User: The target is a DUF2787 domain-containing protein from Gammaproteobacteria, and the binder is an antibody Fv.

Target sequence: MSLRLCRRSFNFRDPKYTADDGGYHPVEIRLEKDGEYWRFCYITDFCYVGSGYCAELAKDLDFDFDAGVFQNLFGTYPIEQGIEMYQIWEQNFVYYVMIAKVFDISFSVEE

Starting design: VH: QVQLVQSGAEVKKPGSSVKVSCKASGGTDKLYFAHWVRQAPGQGLEWMGIIMPIIVLIYYNQRFKGRVTITADESTSTAYMELSSLRSEDTAVYYCARDPVKRGDSAALPVWGQGTLVTVSS VL: DIVMTQTPLSLSVTPGQPASISCRSSQSLLASNGKNKLHWYLQKPGQSPQLLIYEGSNRASGVPDRFSGSGSGTDFTLKISRVEAEDVGVYYCMQERQLPLTFGQGTKLEIK

Modelled complex:
Amino acid sequence: MSLRLCRRSFNFRDPKYTADDGGYHPVEIRLEKDGEYWRFCYITDFCYVGSGYCAELAKDLDFDFDAGVFQNLFGTYPIEQGIEMYQIWEQNFVYYVMIAKVFDISFSVEE
Amino acid sequence: QVQLVQSGAEVKKPGSSVKVSCKASGGTDKLYFAHWVRQAPGQGLEWMGIIMPIIVLIYYNQRFKGRVTITADESTSTAYMELSSLRSEDTAVYYCARDPVKRGDSAALPVWGQGTLVTVSS
Amino acid sequence: DIVMTQTPLSLSVTPGQPASISCRSSQSLLASNGKNKLHWYLQKPGQSPQLLIYEGSNRASGVPDRFSGSGSGTDFTLKISRVEAEDVGVYYCMQERQLPLTFGQGTKLEIK
Repeated sequence: MSLRLCRRSFNFRDPKYTADDGGYHPVEIRLEKDGEYWRFCYITDFCYVGSGYCAELAKDLDFDFDAGVFQNLFGTYPIEQGIEMYQIWEQNFVYYVMIAKVFDISFSVEE
Repeated sequence: QVQLVQSGAEVKKPGSSVKVSCKASGGTDKLYFAHWVRQAPGQGLEWMGIIMPIIVLIYYNQRFKGRVTITADESTSTAYMELSSLRSEDTAVYYCARDPVKRGDSAALPVWGQGTLVTVSS
Repeated sequence: DIVMTQTPLSLSVTPGQPASISCRSSQSLLASNGKNKLHWYLQKPGQSPQLLIYEGSNRASGVPDRFSGSGSGTDFTLKISRVEAEDVGVYYCMQERQLPLTFGQGTKLEIK
């Protein structure tokens, strides 16, 4: 027996999201198994920067629980300084996933 | 047709906990999203929370914060709701309801379990 | 939280007569996709709630056409064109526009 499933990544994608039309930002969540529980490694929200054919996805918000940092477009901060922003972000994200169901959800499993 | 079958009625003492189960069977077994709703005797409906079992995403109504725990076992298509530190005002019928819509449109909770009466008395 | 207010709280109707129930929300239930996130349920005596109308005006499967829903935004109405004995129970509106999900107080319908 060789394969152990220790990490999972979840990708949340609104197929209607484009740089020109807007939409719901893509999100990536990484979990790692910690005994009988799963713990967050990071949660990343992306947005387009630029326009037209020059537009590209970039990190908009990043909560890195392993490193203990929060990052936005202005810089990197201790994660404690991002707690209130995270709570607001999480509330909206949960509604979008569970009620509005705006995302196609995919996931992968890693060792 | 999907049916939701809940565990049987329970009588509990104040300060204890109760865990109610809700199993999906028939048709498609997948829960997709499961809601919990309660109704005290002679009262209206009160939404308690929702779980998306595949990614274990949960949202609790803040009125129950710290006392309610919602879980699921995707392999058995069963959702669970546990309420701790029971009080007499927690006497109610507890319902699960299934939201079968995976993407886009609201399902508006078309499928409900039969309800589980939990009586809290000394 | 979005407050849902139903009127009347109680109805007594002669069989064959129409009935109308109002549901008002403290905030608009119209979502950006143009759908009203307002649903109607009937709870018959001793039973679980059952879905009647979803998204303001769509009848759920198996619901008789004497039930209709109308309204948009903050004001919604459930109508029964001819009340029958099997329609007895408590009617609830529920909003699905914002967490937490919330119900109206219920409208009890009885036969005279």

How does this design sit on the target?

Model: It covers a largely hydrophobic helix and the neighboring strands. All structures and binding effects discussed here are computed rather than measured. H: and L: mark the binder's heavy and light chains, target residues have no prefix, and numbering is sequential along each chain.

On the helix, H:F33, H:I50 and H:L57 gather around M98, H:Y59 meets V94, and CDR-L3 holds Y95 and I99. The tip of CDR-H2 reaches F10, F12 and F107 on the strands. In CDR-H3, H:D99 and H:R103 form salt bridges with K101 and D104, respectively. Each mutant is compared with the reference, the best design up to that point.

User: I'm curious whether H:F33D with H:I51V leaves the target bound more firmly than the starting design does.

Model: No, far less firmly, by prediction. H:F33 in CDR-H1 lies against M98 and K101. Aspartate forms a salt bridge with K101 but gives up M98, while position H:51 only grazes M98 either way. Losing nonpolar cover on the helix is a plausible cause, though the substitutions are not separated.

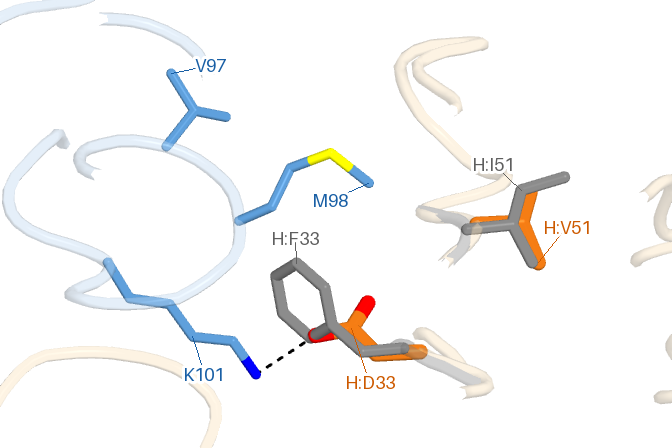
H:F33D and H:I51V near V97, M98 and K101, with old side chains gray, new ones orange and target residues blue. Each close-up shows one of several predicted models, with close polar atoms joined by dashes; the text counts only contacts that most of the models share.

User: If the reference acquires H:I55V and H:G104V, which way does binding move?

Model: Upward, most likely, and this mutant becomes the reference. The smaller H:V55 still touches F10 and F12. H:V104 loses glycine's backbone hydrogen bond with K101, and H:R103 loses some packing, but H:L31 gains F107, H:F33 gains V97 and H:I54 gains R8. These gains may outweigh the losses, although neither substitution can take sole credit.

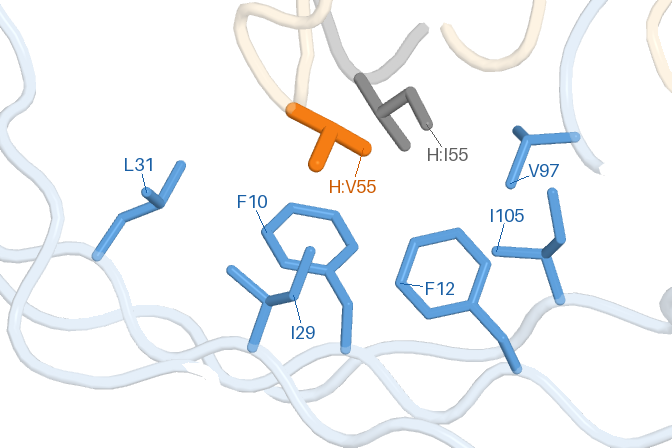
H:I55V among F10, F12 and neighboring target residues.

User: Do H:I54F, H:D99V and H:V104G together bring about stronger binding?

Model: Yes, stronger binding is predicted, and all three carry forward. H:F54 lies against R8, F10 and F107, as isoleucine does, and adds a backbone hydrogen bond to R8. H:V99 gives up the salt bridge with K101, while the restored glycine regains its backbone bond there. Elsewhere, CDR-H1 gains contact with I105 and F107, and CDR-H2 loses some with F12, F93 and V97. The salt bridge appears dispensable in this combination.

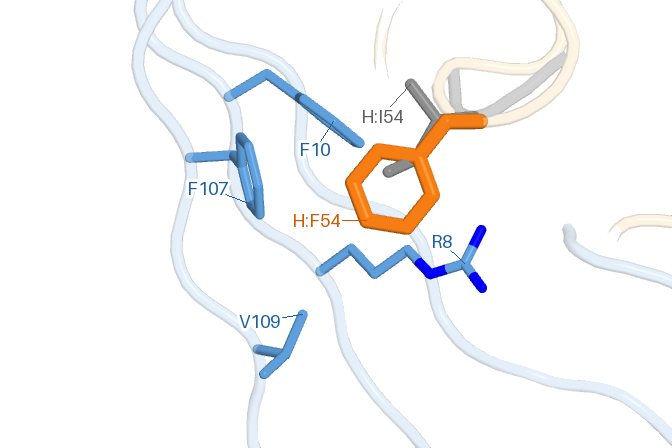
H:I54F beside R8, F10, F107 and V109.

User: Pick the word for the L:L99Q mutant's binding: stronger or weaker?

Model: Weaker, by a large predicted margin. The CDR-L3 leucine rests on Y95 and I99, whereas glutamine keeps only I99. The pose shifts, and CDR-H3 loses contacts with K101, V102 and I105. A polar amide probably suits this greasy part of the helix poorly.

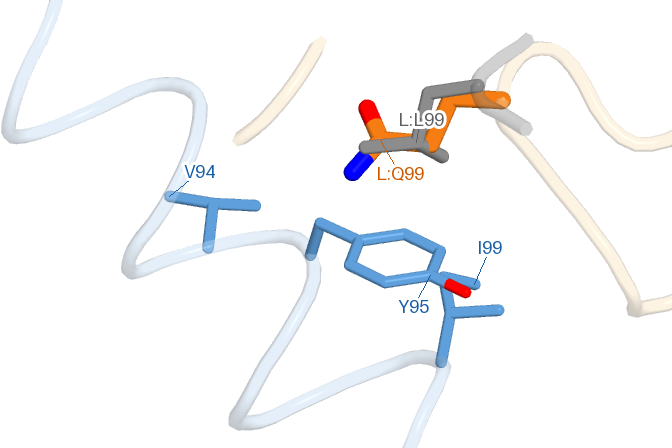
L:L99Q beside V94, Y95 and I99.

User: What does H:R103F do to affinity for the target?

Model: It lowers the predicted affinity. Phenylalanine preserves the packing against P15, V102, F103 and D104, but cannot form arginine's salt bridge with D104. Backbone hydrogen bonds from H:P100 and H:S106 to K101 also disappear. This suggests that the charge contributes something bulk alone cannot supply.

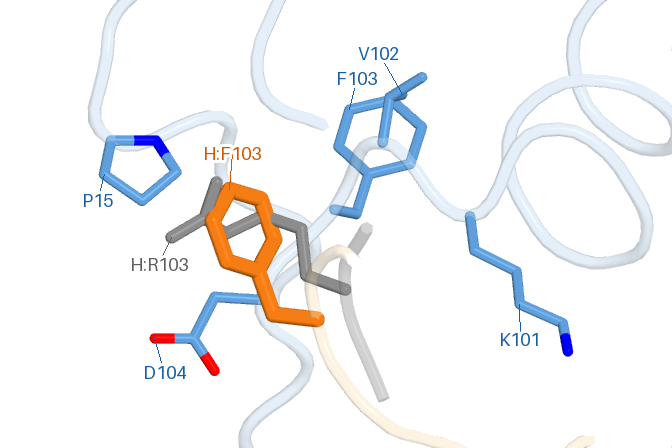
H:R103F with P15, K101, V102, F103 and D104.

User: Should H:L31N with H:Y59L be considered a downgrade?

Model: Yes, a large predicted downgrade. H:L31 lies on I105 and F107, while asparagine finds no lasting contact, and the adjacent H:K30 lets go of F107. H:L59 still meets V94 as tyrosine does. The lost strand packing looks the likelier cause, though either substitution could contribute.

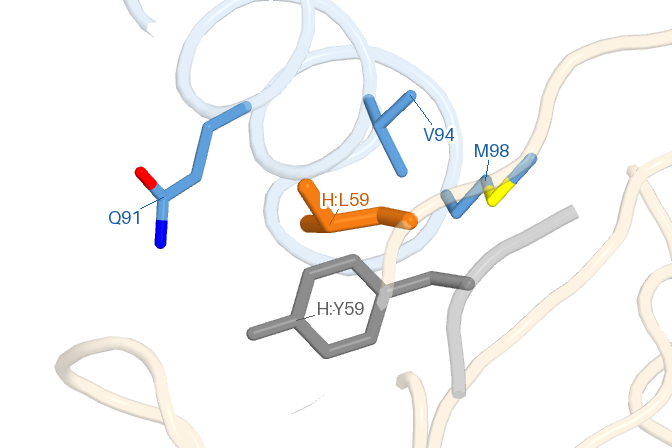
H:Y59L near Q91, V94 and M98.

User: Does H:F33V leave the target bound more firmly than the reference does?

Model: Yes, more firmly in the prediction, making this the new reference. Valine keeps M98 but drops the ring's contacts with V97 and K101. H:M52 now settles against V97 and M98, and H:V56 reaches the target's L31, although H:V101 loses I105. A smaller hydrophobic side chain may give CDR-H2 room to sit closer.

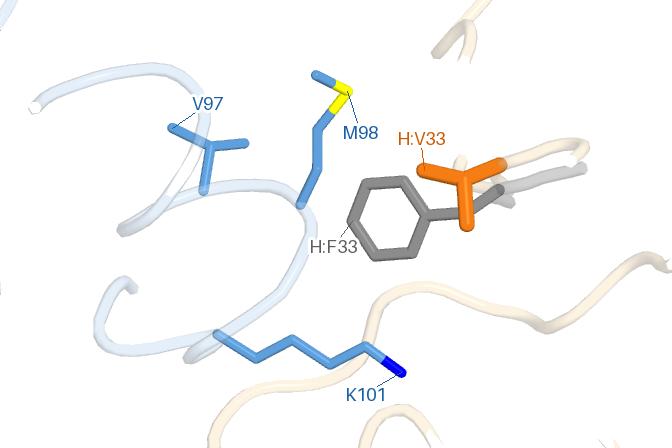
H:F33V beside V97, M98 and K101.

User: Suppose the reference acquires H:H35A. Where does binding go?

Model: Sharply downward, most likely. Histidine only brushes I99, and alanine has no stable contact, so direct contacts do little to explain the drop. H:V56 loses the target's L31 and W38, and H:L57 loses V97, hinting that the histidine supports CDR-H2.

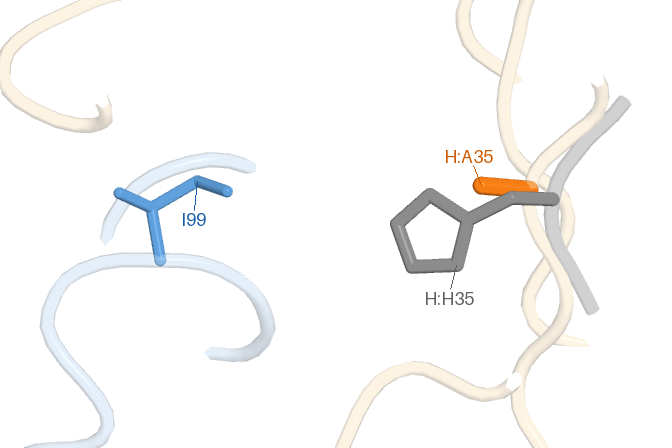
H:H35A near the target's I99.

User: Does H:L57W with L:L99A produce stronger binding?

Model: No, predicted binding weakens. H:L57 sits against F93, V94, V97 and M98. Tryptophan keeps these and extends to F12, I29 and F40, while L:A99 retains Y95 but loses I99. The wider reach brings no net benefit, perhaps because the ring fits awkwardly or the alanine leaves a gap.

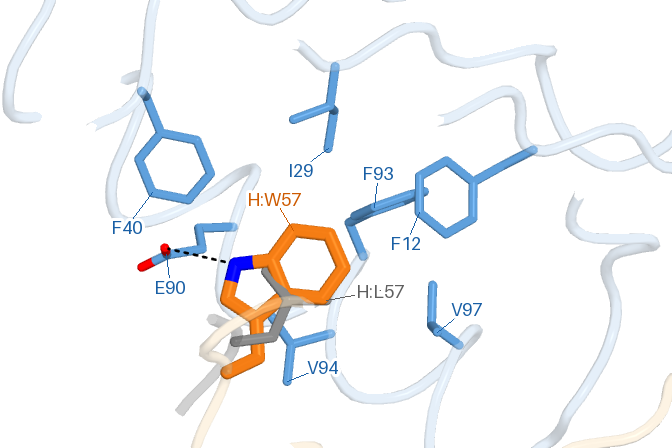
H:L57W among target residues including F12, I29, F40 and F93.

User: Stronger or weaker for H:L31T, H:F54Y and H:S106R together?

Model: Much weaker, as modelled. Threonine loses leucine's hold on I105 and F107. Tyrosine keeps F10 and F107 but loses R8, and arginine forfeits serine's backbone hydrogen bond to K101. The blame cannot be divided, though a polar residue at H:31 again accompanies lost strand packing.

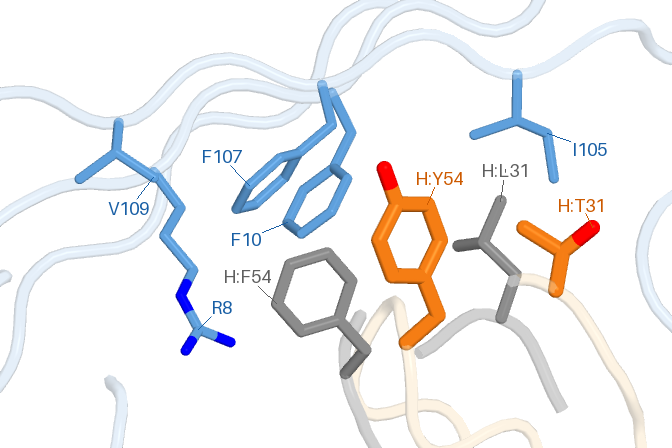
H:F54Y and H:L31T with R8, F10, I105, F107 and V109.

User: What do H:F54I and H:D105E do to affinity?

Model: Nothing meaningful; predicted affinity holds steady, and the reference stays. Isoleucine keeps F10, F107 and the backbone hydrogen bond to R8, though it no longer packs against R8. Either acidic residue at H:105 only skims the target. An aromatic ring thus seems optional at H:54, where another sizeable hydrophobic group can serve.

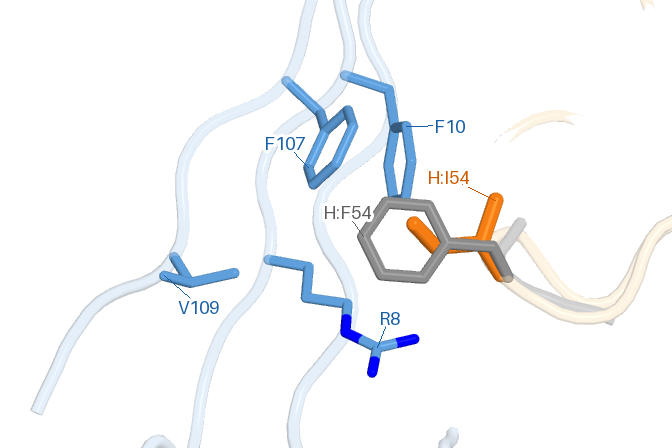
H:F54I beside R8, F10, F107 and V109.

User: Would H:V33R count as a downgrade from the reference?

Model: Yes, a severe one by prediction. Valine rests on M98, whereas the arginine mutant has no reliable placement on the target, so its contacts are unknown. A long, charged side chain probably fits badly against this nonpolar part of the helix.

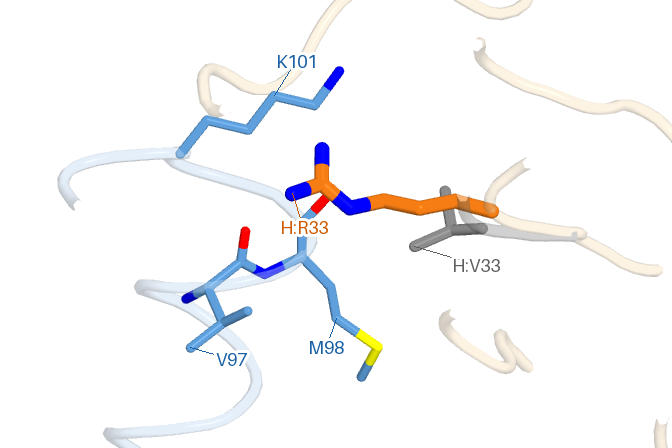
H:V33R laid onto the reference pose, near V97, M98 and K101.

User: I wonder whether H:F54A, H:L57D and L:E96Y leave the target held more firmly.

Model: No, far less firmly, according to the prediction. In the reference, H:F54 covers R8, F10 and F107, H:L57 lies along the helix, and L:E96 makes a backbone hydrogen bond to Y95. The mutant's pose is too uncertain to read. Removing a ring from one hydrophobic patch and putting a charge on another could both be costly.

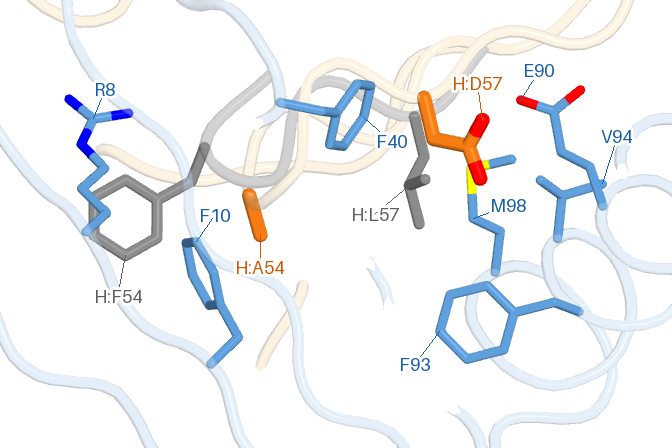
H:F54A and H:L57D laid onto the reference pose, with target residues including R8, F10, F93 and M98.

User: With H:L31E, H:I50Y and H:G104Y, which direction would binding take?

Model: Steeply downward, most likely. In the reference, H:L31 touches I105 and F107, H:I50 touches M98, and H:G104 bonds to the backbone of K101. No trustworthy pose emerges for the mutant. Charge against the strands and crowding by the tyrosines are possible reasons, but neither is isolated.

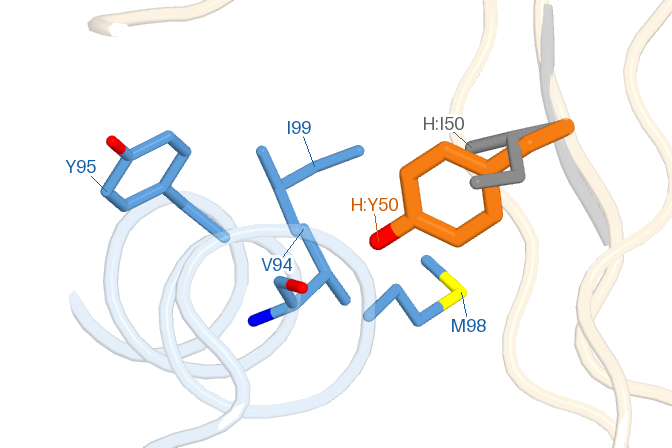
H:I50Y laid onto the reference pose, near V94, Y95, M98 and I99.

User: Does L:L99F bring about stronger binding?

Model: No, predicted binding about matches the reference, which keeps its leucine. Phenylalanine retains Y95 and I99 and adds V94, while H:Y59 loses V94, H:L57 loses V97 and L:L101 loses I99. The site seems to accept a larger hydrophobic group, with gains and losses roughly cancelling.

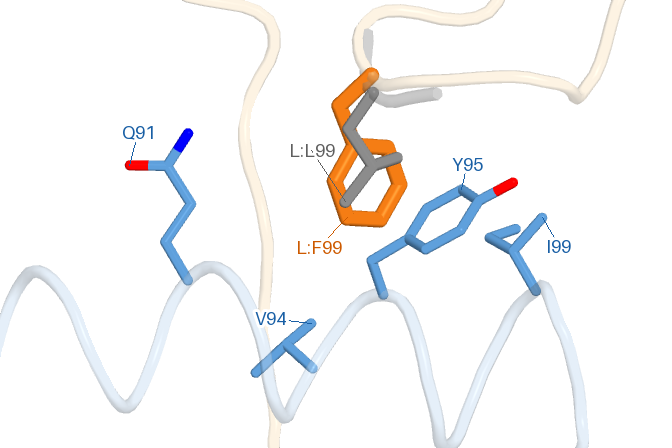
L:L99F beside Q91, V94, Y95 and I99.

User: Which word fits binding for H:L57W with L:Q98I, stronger or weaker?

Model: Weaker, as computed. Tryptophan keeps F93 and V94, reaches I29 and F40 and forms a hydrogen bond with E90, but gives up leucine's contacts with V97 and M98. Position L:98 only grazes Y95 either way. Both mutants containing H:W57 fall behind, suggesting that leucine fits better, although each carries another substitution.

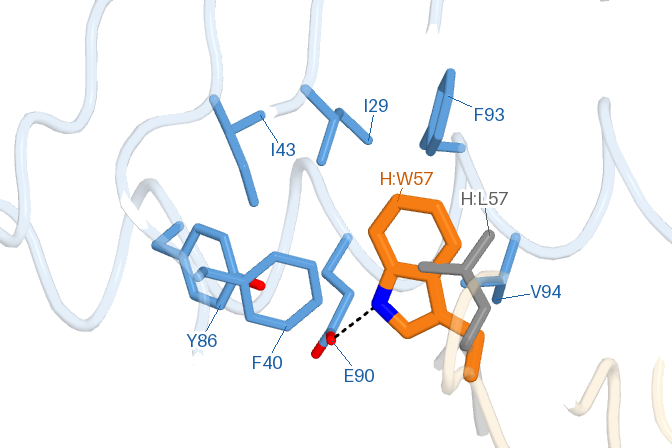
H:L57W among target residues including I29, F40, E90 and F93.

User: How do H:F54K, H:Y59T and H:K102Q affect affinity?

Model: They greatly lower the expected affinity. In the reference, H:F54 lies on R8, F10 and F107, H:Y59 meets V94, and H:K102 hardly reaches K101. The mutant cannot be placed with confidence. Lysine would bring positive charge near R8 and the aromatic rings, and threonine might fall short of V94, but these are inferences.

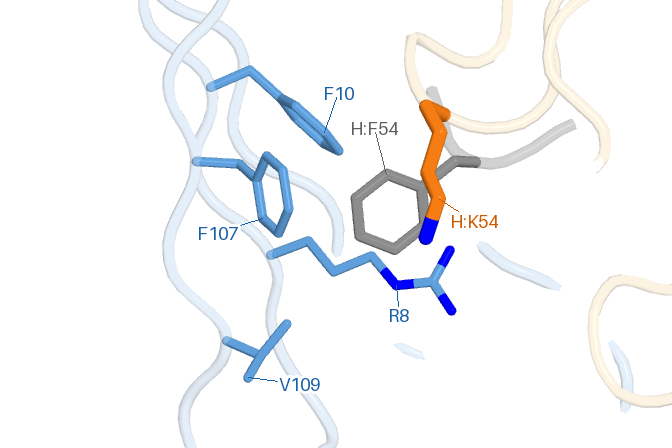
H:F54K laid onto the reference pose, near R8, F10, F107 and V109.

User: Which design ranks best overall?

Model: The reference established by H:F33V. It differs from the start by H:F33V, H:I54F, H:I55V and H:D99V, with H:G104 restored. Its predicted binding is far better than the starting design's, and its interface is modelled with confidence.

Final design: VH: QVQLVQSGAEVKKPGSSVKVSCKASGGTDKLYVAHWVRQAPGQGLEWMGIIMPFVVLIYYNQRFKGRVTITADESTSTAYMELSSLRSEDTAVYYCARVPVKRGDSAALPVWGQGTLVTVSS VL: DIVMTQTPLSLSVTPGQPASISCRSSQSLLASNGKNKLHWYLQKPGQSPQLLIYEGSNRASGVPDRFSGSGSGTDFTLKISRVEAEDVGVYYCMQERQLPLTFGQGTKLEIK

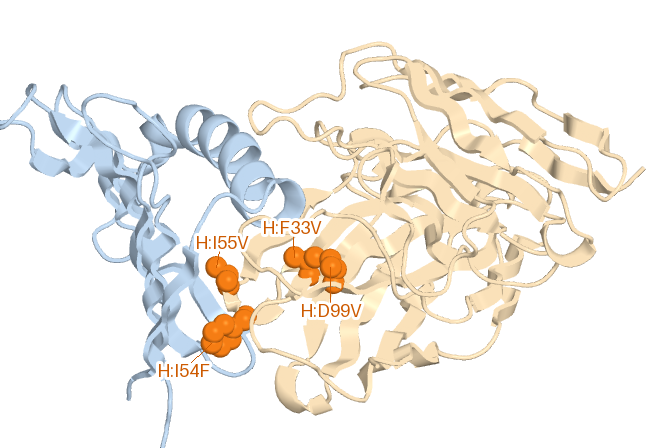
The whole final complex, with the target pale blue, the binder pale orange and side chains that differ from the start as orange spheres.

User: What does this target want from a binder?

Model: The predictions favor well-fitted hydrophobic side chains along the helix from F93 to I99. That means a compact valine at H:33, joined by H:I50 and H:M52 around M98, leucine at H:57, and leucine or phenylalanine at L:99 against Y95 and I99. On the strands, they favor leucine at H:31 over I105 and F107, and phenylalanine or isoleucine at H:54 over F10 and F107. The preferences at H:31, H:54 and H:57 rest on combined substitutions.

Beside this hydrophobic surface, the favored design pairs H:R103 with D104 and holds K101 through backbone hydrogen bonds from CDR-H3, without needing a salt bridge from H:99. It also keeps H:H35, apparently as a support.

The predictions argue against charge at H:33, glutamine at L:99 and, less directly, polar or charged replacements at H:31, H:54 and H:57. They also give no reason to add bulk merely to touch more of the target: at H:33, and probably at H:57, the smaller hydrophobic side chain fares better.